L-rhamnose mutarotase is a bacterial enzyme that interconverts the α and β forms of its sugar. The site considered here spanned a helical surface, neighbouring strands and a loop rich in charged residues.

Target sequence: MQRKAMVIGIKPECIEEYKKYHADPWPEVLECISKGNVKNFSIFIHGTILFGYFEYYGKNLQADMKKWGENKKMQEWWNIHIPMLEPLEKGKRDDGWIYMDEIFHSI

The binder was a 117-residue nanobody, numbered sequentially rather than by an antibody scheme.

Starting sequence: QVQLQESGGGLVQPGGSLRLSCAASGSSSIFSFMGWYRQAPGKQRELVAAITSSRSTDYADSVKGRFTISRDNAKNTVYLQMNSLKPEDTAVYYCTASIHLSEEKYWGQGTQVTVSS

Computed backbone of the complex, before any changes:
Amino acid sequence: MQRKAMVIGIKPECIEEYKKYHADPWPEVLECISKGNVKNFSIFIHGTILFGYFEYYGKNLQADMKKWGENKKMQEWWNIHIPMLEPLEKGKRDDGWIYMDEIFHSI
Amino acid sequence: QVQLQESGGGLVQPGGSLRLSCAASGSSSIFSFMGWYRQAPGKQRELVAAITSSRSTDYADSVKGRFTISRDNAKNTVYLQMNSLKPEDTAVYYCTASIHLSEEKYWGQGTQVTVSS
Repeated sequence: MQRKAMVIGIKPECIEEYKKYHADPWPEVLECISKGNVKNFSIFIHGTILFGYFEYYGKNLQADMKKWGENKKMQEWWNIHIPMLEPLEKGKRDDGWIYMDEIFHSI
Repeated sequence: QVQLQESGGGLVQPGGSLRLSCAASGSSSIFSFMGWYRQAPGKQRELVAAITSSRSTDYADSVKGRFTISRDNAKNTVYLQMNSLKPEDTAVYYCTASIHLSEEKYWGQGTQVTVSS
């Protein structure tokens, strides 16, 4: 099992709409996440910073995420949300979310 | 297996134009991000241009107004139109692609662009 944490910025004018979509996510998106062996996927916000956390229980995370990229509904969902996001590093549009190192874990 | 194949590089005079193409194969994914990096001899690899699957774009300051990135999602192909080329643009140009939320970034083998008299 892997624990993953990541951060990205969000455009201030998009915060309300972003929250609205994630309060009522599409069933097909939830199915993709579950089929990707991901559990406890949460997105938190403070100011213009989004913090994502999830747990992965599969064998190859990148292979499972590749299947999300092949799913038409997941693509539609992402096409709505990617334009709302603001990479934290200038000139890093192709490096969306920044994954972070785990420095503490209590069992 | 995802593979990226660049084409369109070559030798061109200052002020000239080139169009780079990069086709992705080995996946039916629509990549959330596609882009171009370049690396000149003795220098670090730098981002040139990036484009999202919804066609939002970002450019390095040094190429703004001269280069245009575009993509064809049906062909899984990204393009870089390079106009008003300068000797400073001489580099190996690499195509990249990635899927949203994934840490994995795919890289092409590179295509040489040389701008000289």

All structures and binding effects were computed, not measured. Each step was compared with the parent, the best design up to that point. Substituted residues always belong to the nanobody.

The first step combined I30→L in CDR1 with L101→P in CDR3. I30 had contacted target G69 and Q75, while L101 lay against target F41 and W97 and made a backbone hydrogen bond to target Y99. The pair was predicted to destabilize the complex severely, leaving no reliable binding mode. Proline lacks an amide hydrogen and restricts the backbone, which may have disturbed the bond to Y99.

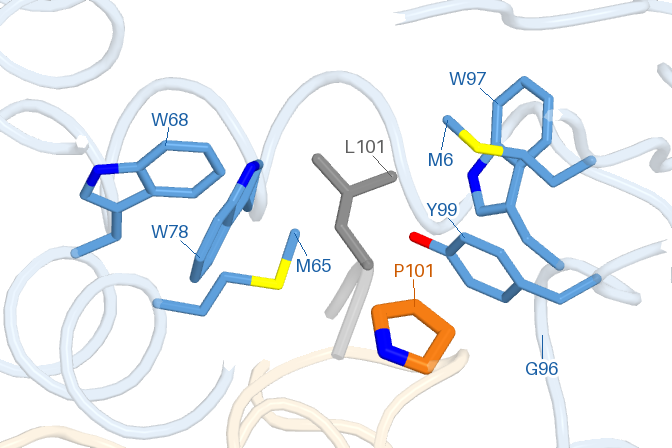
L101→P overlaid on the parent's pose near target W78, W97 and Y99, with the old side chain gray, the new one orange and target residues blue. These views use one predicted model apiece and draw its polar contacts as dashes; only those that persist from model to model count as bonds in the text.

Next, L101→G was paired with S27→L, which replaced a CDR1 serine hydrogen-bonded to target E70. This variant also scored far below the parent and could not be placed with confidence. It had given up both a hydroxyl and a hydrophobic side chain, and either could have mattered.

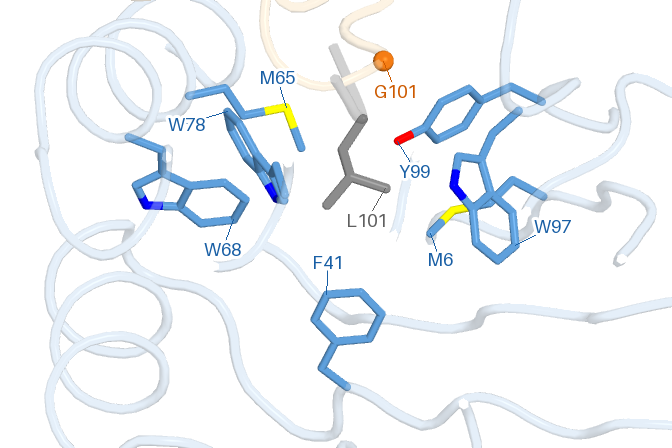
L101→G overlaid on the parent's pose, among target F41, W78 and W97.

The third step made L101→G alone, removing the side chain beside target F41 and W97. Predicted binding was again much worse, with no dependable pose. This substitution was therefore sufficient for the loss, suggesting that leucine anchored CDR3 among the target's aromatic rings.

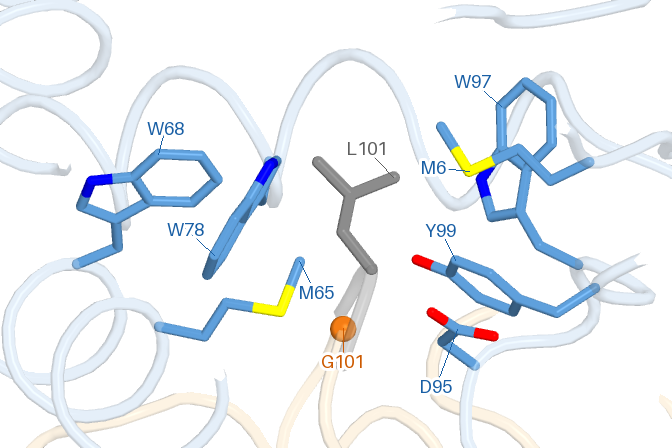
L101→G with target W68, W78, W97 and Y99.

G26→D, S53→K, L101→R and Y106→A followed. Besides the leucine, these replaced a CDR2 serine hydrogen-bonded to target N79 and two residues that grazed target K66. The design came out far behind in the prediction, its placement uncertain. Burying arginine's charge in a hydrophobic site would be costly, although the other substitutions may have contributed.

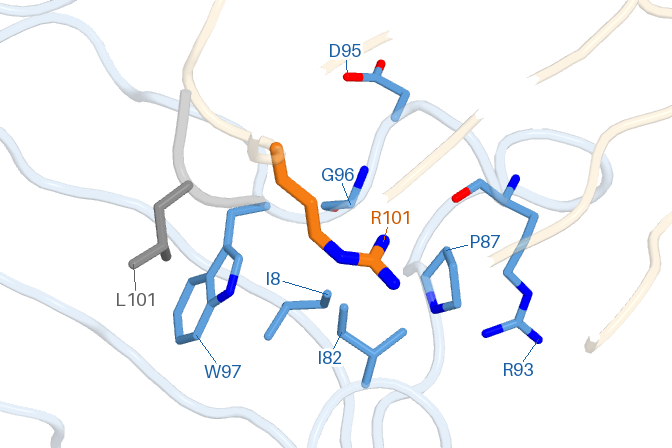
L101→R overlaid on the parent's pose, with target I82, D95 and W97.

The fifth step introduced S53→E, I99→V, H100→G and E104→D. S53 had bonded to target N79, I99 had touched target K66 and W78, H100 target W78 and I82, and E104 target Q62. The variant was predicted to bind far worse, and no convincing pose emerged. Shrinking two neighbours that covered W78 plausibly sacrificed important packing.

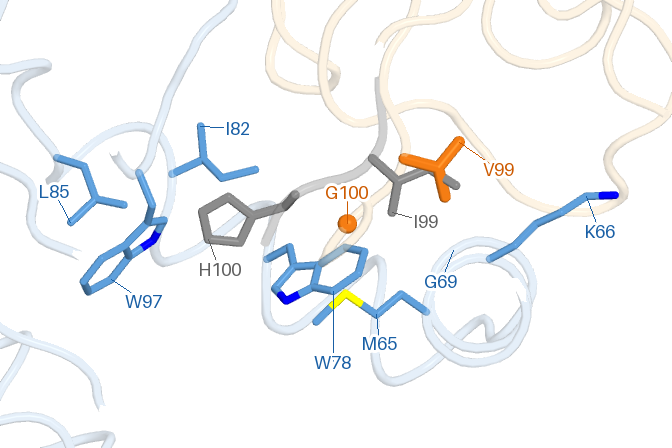
H100→G and I99→V overlaid on the parent's pose, beside target K66, W78 and I82.

S28→L, S29→G and I30→R then altered a CDR1 stretch facing target K66, G69, E70 and Q75, while K105→Q replaced a lysine that formed a salt bridge with target D94. Together they scored far below the parent. Without a trustworthy structure, the reshaped CDR1 and the lost charge could not be told apart as causes.

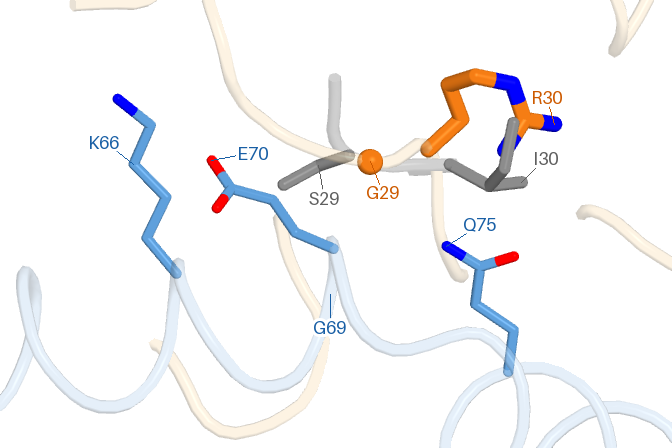
S29→G and I30→R overlaid on the parent's pose, near target G69, E70 and Q75.

The seventh step combined F33→L, T52→I, I99→P and L101→Y. F33 had rested on target I82, R93 and D94, and T52 on target I82, while I99 and L101 met the aromatic patch. The set was predicted to destabilize the complex. Y101 kept the backbone bond and reached further residues, including target M6, W68 and W78, and I52 also spread its contacts. However, L33 shifted to target D94–G96, P99 made no consistent contact, and S53 lost its bond to target N79. These losses may have outweighed the added packing.

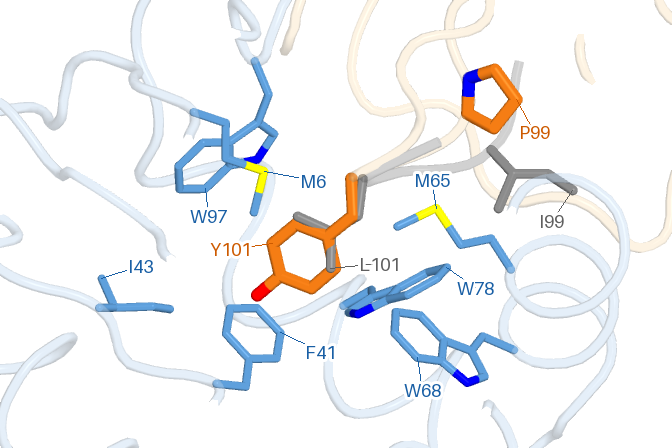
L101→Y and I99→P with target F41, W68, W78 and W97.

S54→T, E103→D, E104→G and Y106→T came next. E103 had formed a salt bridge with target K4 and lain against target Y99, E104 had touched target Q62, and the other two were peripheral. The prediction put this variant far behind, without a settled pose. The shorter aspartate may have struggled to reach K4, and glycine may have loosened CDR3.

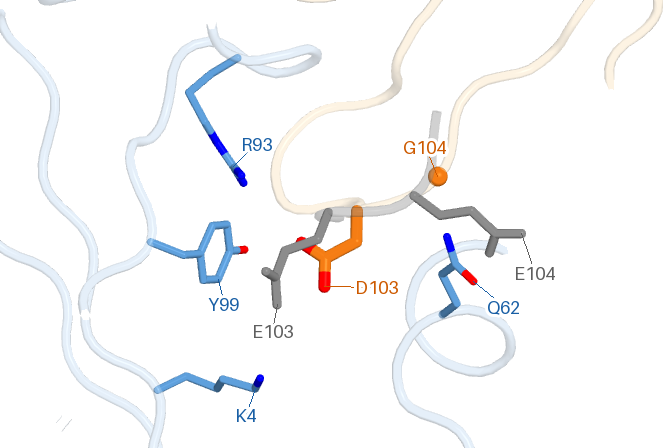
E103→D and E104→G with target K4, Q62 and Y99.

In the ninth step, G26→F added a ring where glycine had only brushed target K66. The variant scored level with the parent. F26 packed against the lysine, and target G69 exchanged its packing with S29 for packing with I30. Extra contact at this edge apparently offered little, and the substitution was not kept.

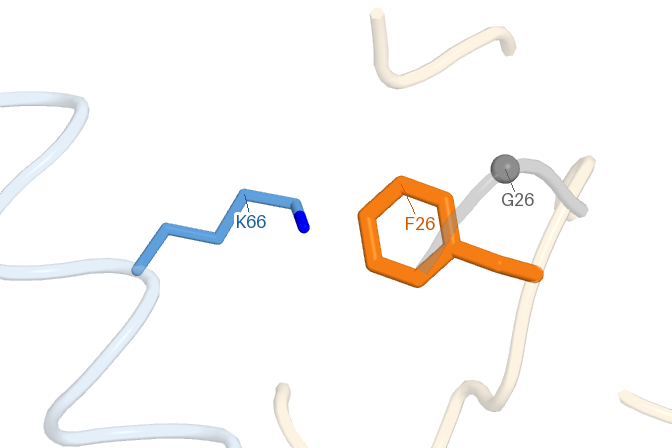
G26→F beside target K66.

The following step made S29→G, S102→M, E103→N and E104→R. S29 had hydrogen-bonded to the backbone of target K66, and the CDR3 residues had met target M65, K4 and Q62, respectively. Predicted binding was much worse, and the pose was unresolved. Replacing both glutamates, one with a positive residue, probably suited the region around K4 poorly, though no substitution was isolated.

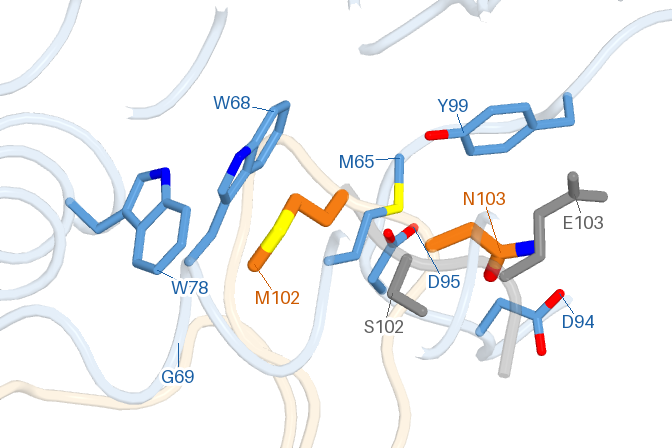
S102→M and E103→N with target M65, W68 and Y99.

The eleventh step paired F33→Y with T52→S. Both old residues had touched target I82, and F33 had also contacted target R93 and D94. The pair was predicted to stabilize the complex and became the new parent. Y33 now lay against target D95, while S52 only skimmed I82. Tyrosine's hydroxyl might suit the acidic loop, but the contacts did not clearly explain the gain or assign it to either substitution.

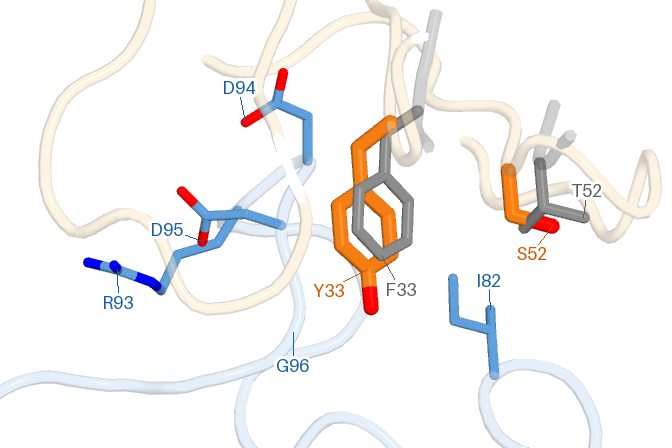
F33→Y and T52→S with target I82 and R93–G96.

S32→N then lengthened a CDR1 residue that had scarcely reached target W78 and I82. It came out ahead in the prediction and was carried forward. N32 packed against both residues and hydrogen-bonded to target Q75, and the backbones of I30 and E104 gained bonds to target Q75 and Q62, respectively. Asparagine seemingly bridged a gap that serine could not, offering an amide where a hydrophobic patch bordered a polar partner.

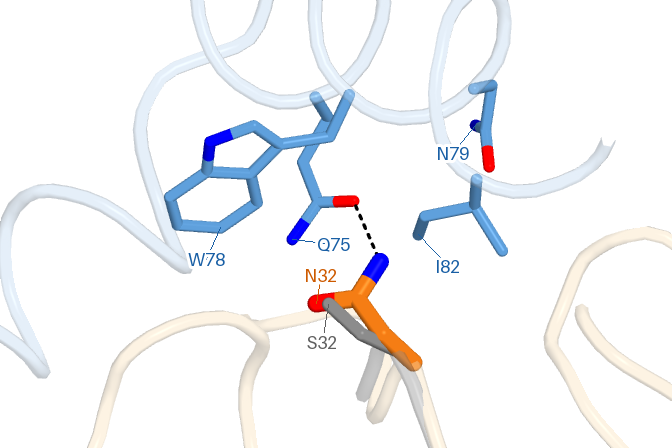
S32→N with target Q75, W78, N79 and I82.

The thirteenth step was L101→M. In this parent, leucine contacted target M6, F41, W78 and W97. Predicted binding was essentially unchanged, and leucine was retained. Methionine preserved the backbone bond to target Y99 and most of the packing, trading target W97 for W68. Set against glycine, this suggested that the pocket needed hydrophobic bulk but allowed some variation in shape.

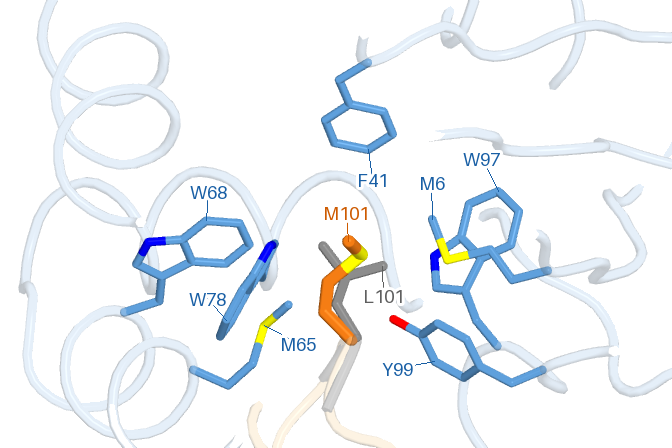
L101→M among target M6, F41, W68, W78 and W97.

I30→S replaced a residue that lay against target Q75 and bonded to it through the backbone. The variant scored about the same as the parent and was set aside. Serine still touched Q75 and made a backbone bond to target G69, so isoleucine's bulk appeared dispensable.

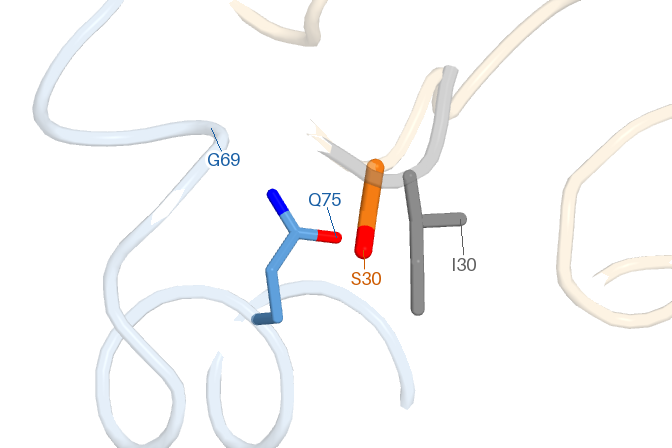
I30→S with target G69 and Q75.

The fifteenth step combined the reversion Y33→F with T96→N. Y33 had contacted target D95 and G96, and T96 had hydrogen-bonded to target D94. The prediction showed no clear difference, so the parent stayed. F33 touched target I82, D94 and D95, but N96 had no persistent partner and framework Y37 lost its bonds to D94. New interactions of D58 with target R93 and of H100 with target D95 may have compensated. In this combination, the tyrosine hydroxyl was not essential.

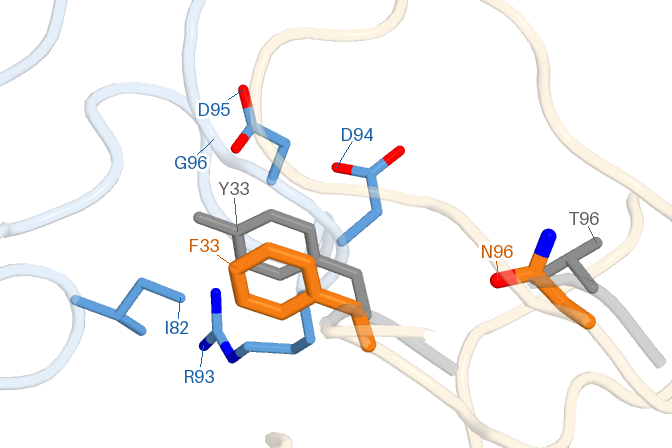
Y33→F and T96→N with target I82, D94 and D95.

S29→K and E104→A followed. S29 now bonded to the backbone of target G69, while E104 packed against target Q62 and bonded to it through the backbone. The pair was predicted to destabilize the complex greatly, and no credible pose remained. Lysine may have crowded the helix, or the glutamate may have been needed to position CDR3.

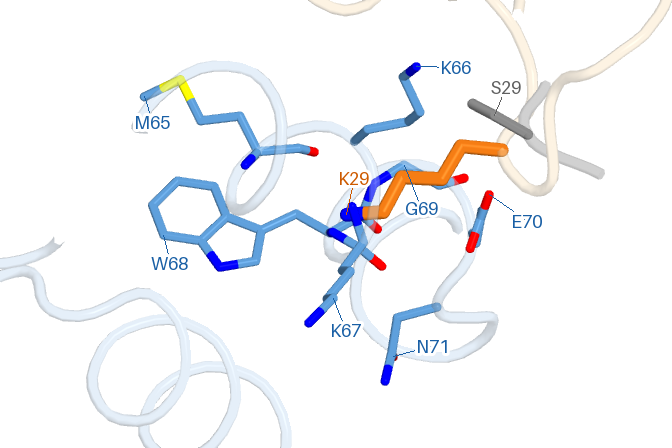
S29→K overlaid on the parent's pose, beside target M65–N71.

The seventeenth step introduced S28→I, S54→N, S98→R and K105→S. S28 had been marginally in contact with target E70 and S98 with target D95; S54 had rested on target P83, and K105 had formed salt bridges with target D94 and D95. The variant was predicted to bind better and became the parent. R98 formed a salt bridge with D94 and a hydrogen bond to the backbone of target W97, despite approaching the like-charged target R93. The other three new residues made little or no contact. Arginine plausibly took over the lysine's role while adding a bond to the target's backbone, although it was never tested alone.

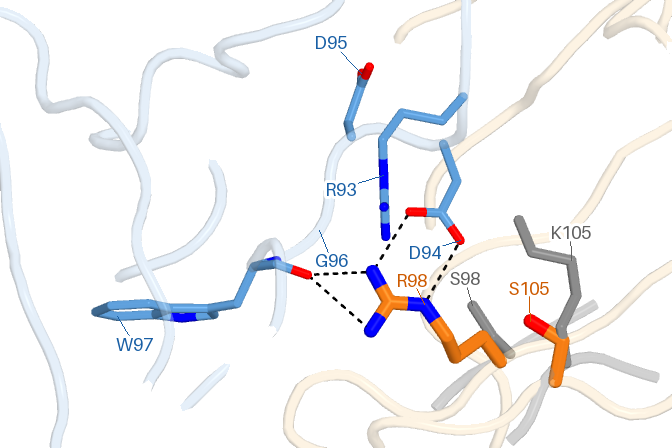
S98→R and K105→S with target R93, D94, D95 and W97.

This was the best design overall, with a confidently modelled interface and a predicted standing far above the start. It carried S28→I, S32→N, F33→Y, T52→S, S54→N, S98→R and K105→S.

Final sequence: QVQLQESGGGLVQPGGSLRLSCAASGSISIFNYMGWYRQAPGKQRELVAAISSNRSTDYADSVKGRFTISRDNAKNTVYLQMNSLKPEDTAVYYCTARIHLSEESYWGQGTQVTVSS

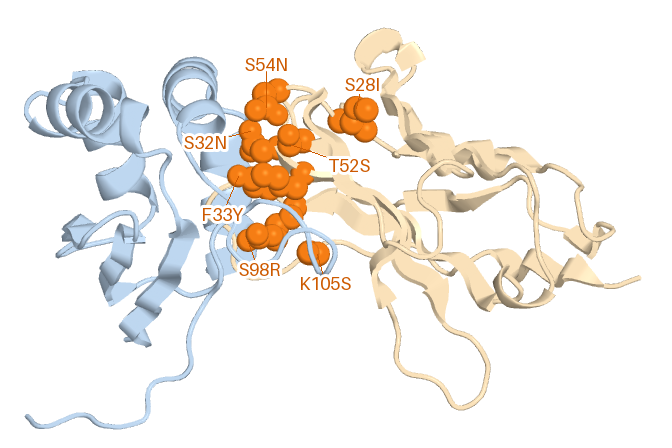
The final complex, with the target pale blue, the nanobody pale orange and side chains differing from the start as orange spheres.

For this target, the predictions favored a leucine or methionine at binder position 101, seated among target F41, W68, W78 and W97 with its backbone bonded to target Y99. Beside it, I99 and H100 covered target W78. Asparagine at 32, bonding to target Q75 and packing on target I82, was the only substitution that helped on its own. The best design also offered the acidic D94–D95 loop an aromatic ring at 33 and a positive side chain at 98, and met target K4 with glutamate at 103. Positions 26 and 30 allowed some latitude.

The clearest thing to avoid was stripping the side chain from position 101. Proline or arginine there, and substitutions at 29, 53, 99, 100, 103 or 104, appeared only in combinations that scored below the parent, which argued for caution without identifying individual causes. The predictions thus favored preserving the hydrophobic centre of CDR3 and matching the surrounding polar groups with side chains long enough to reach them.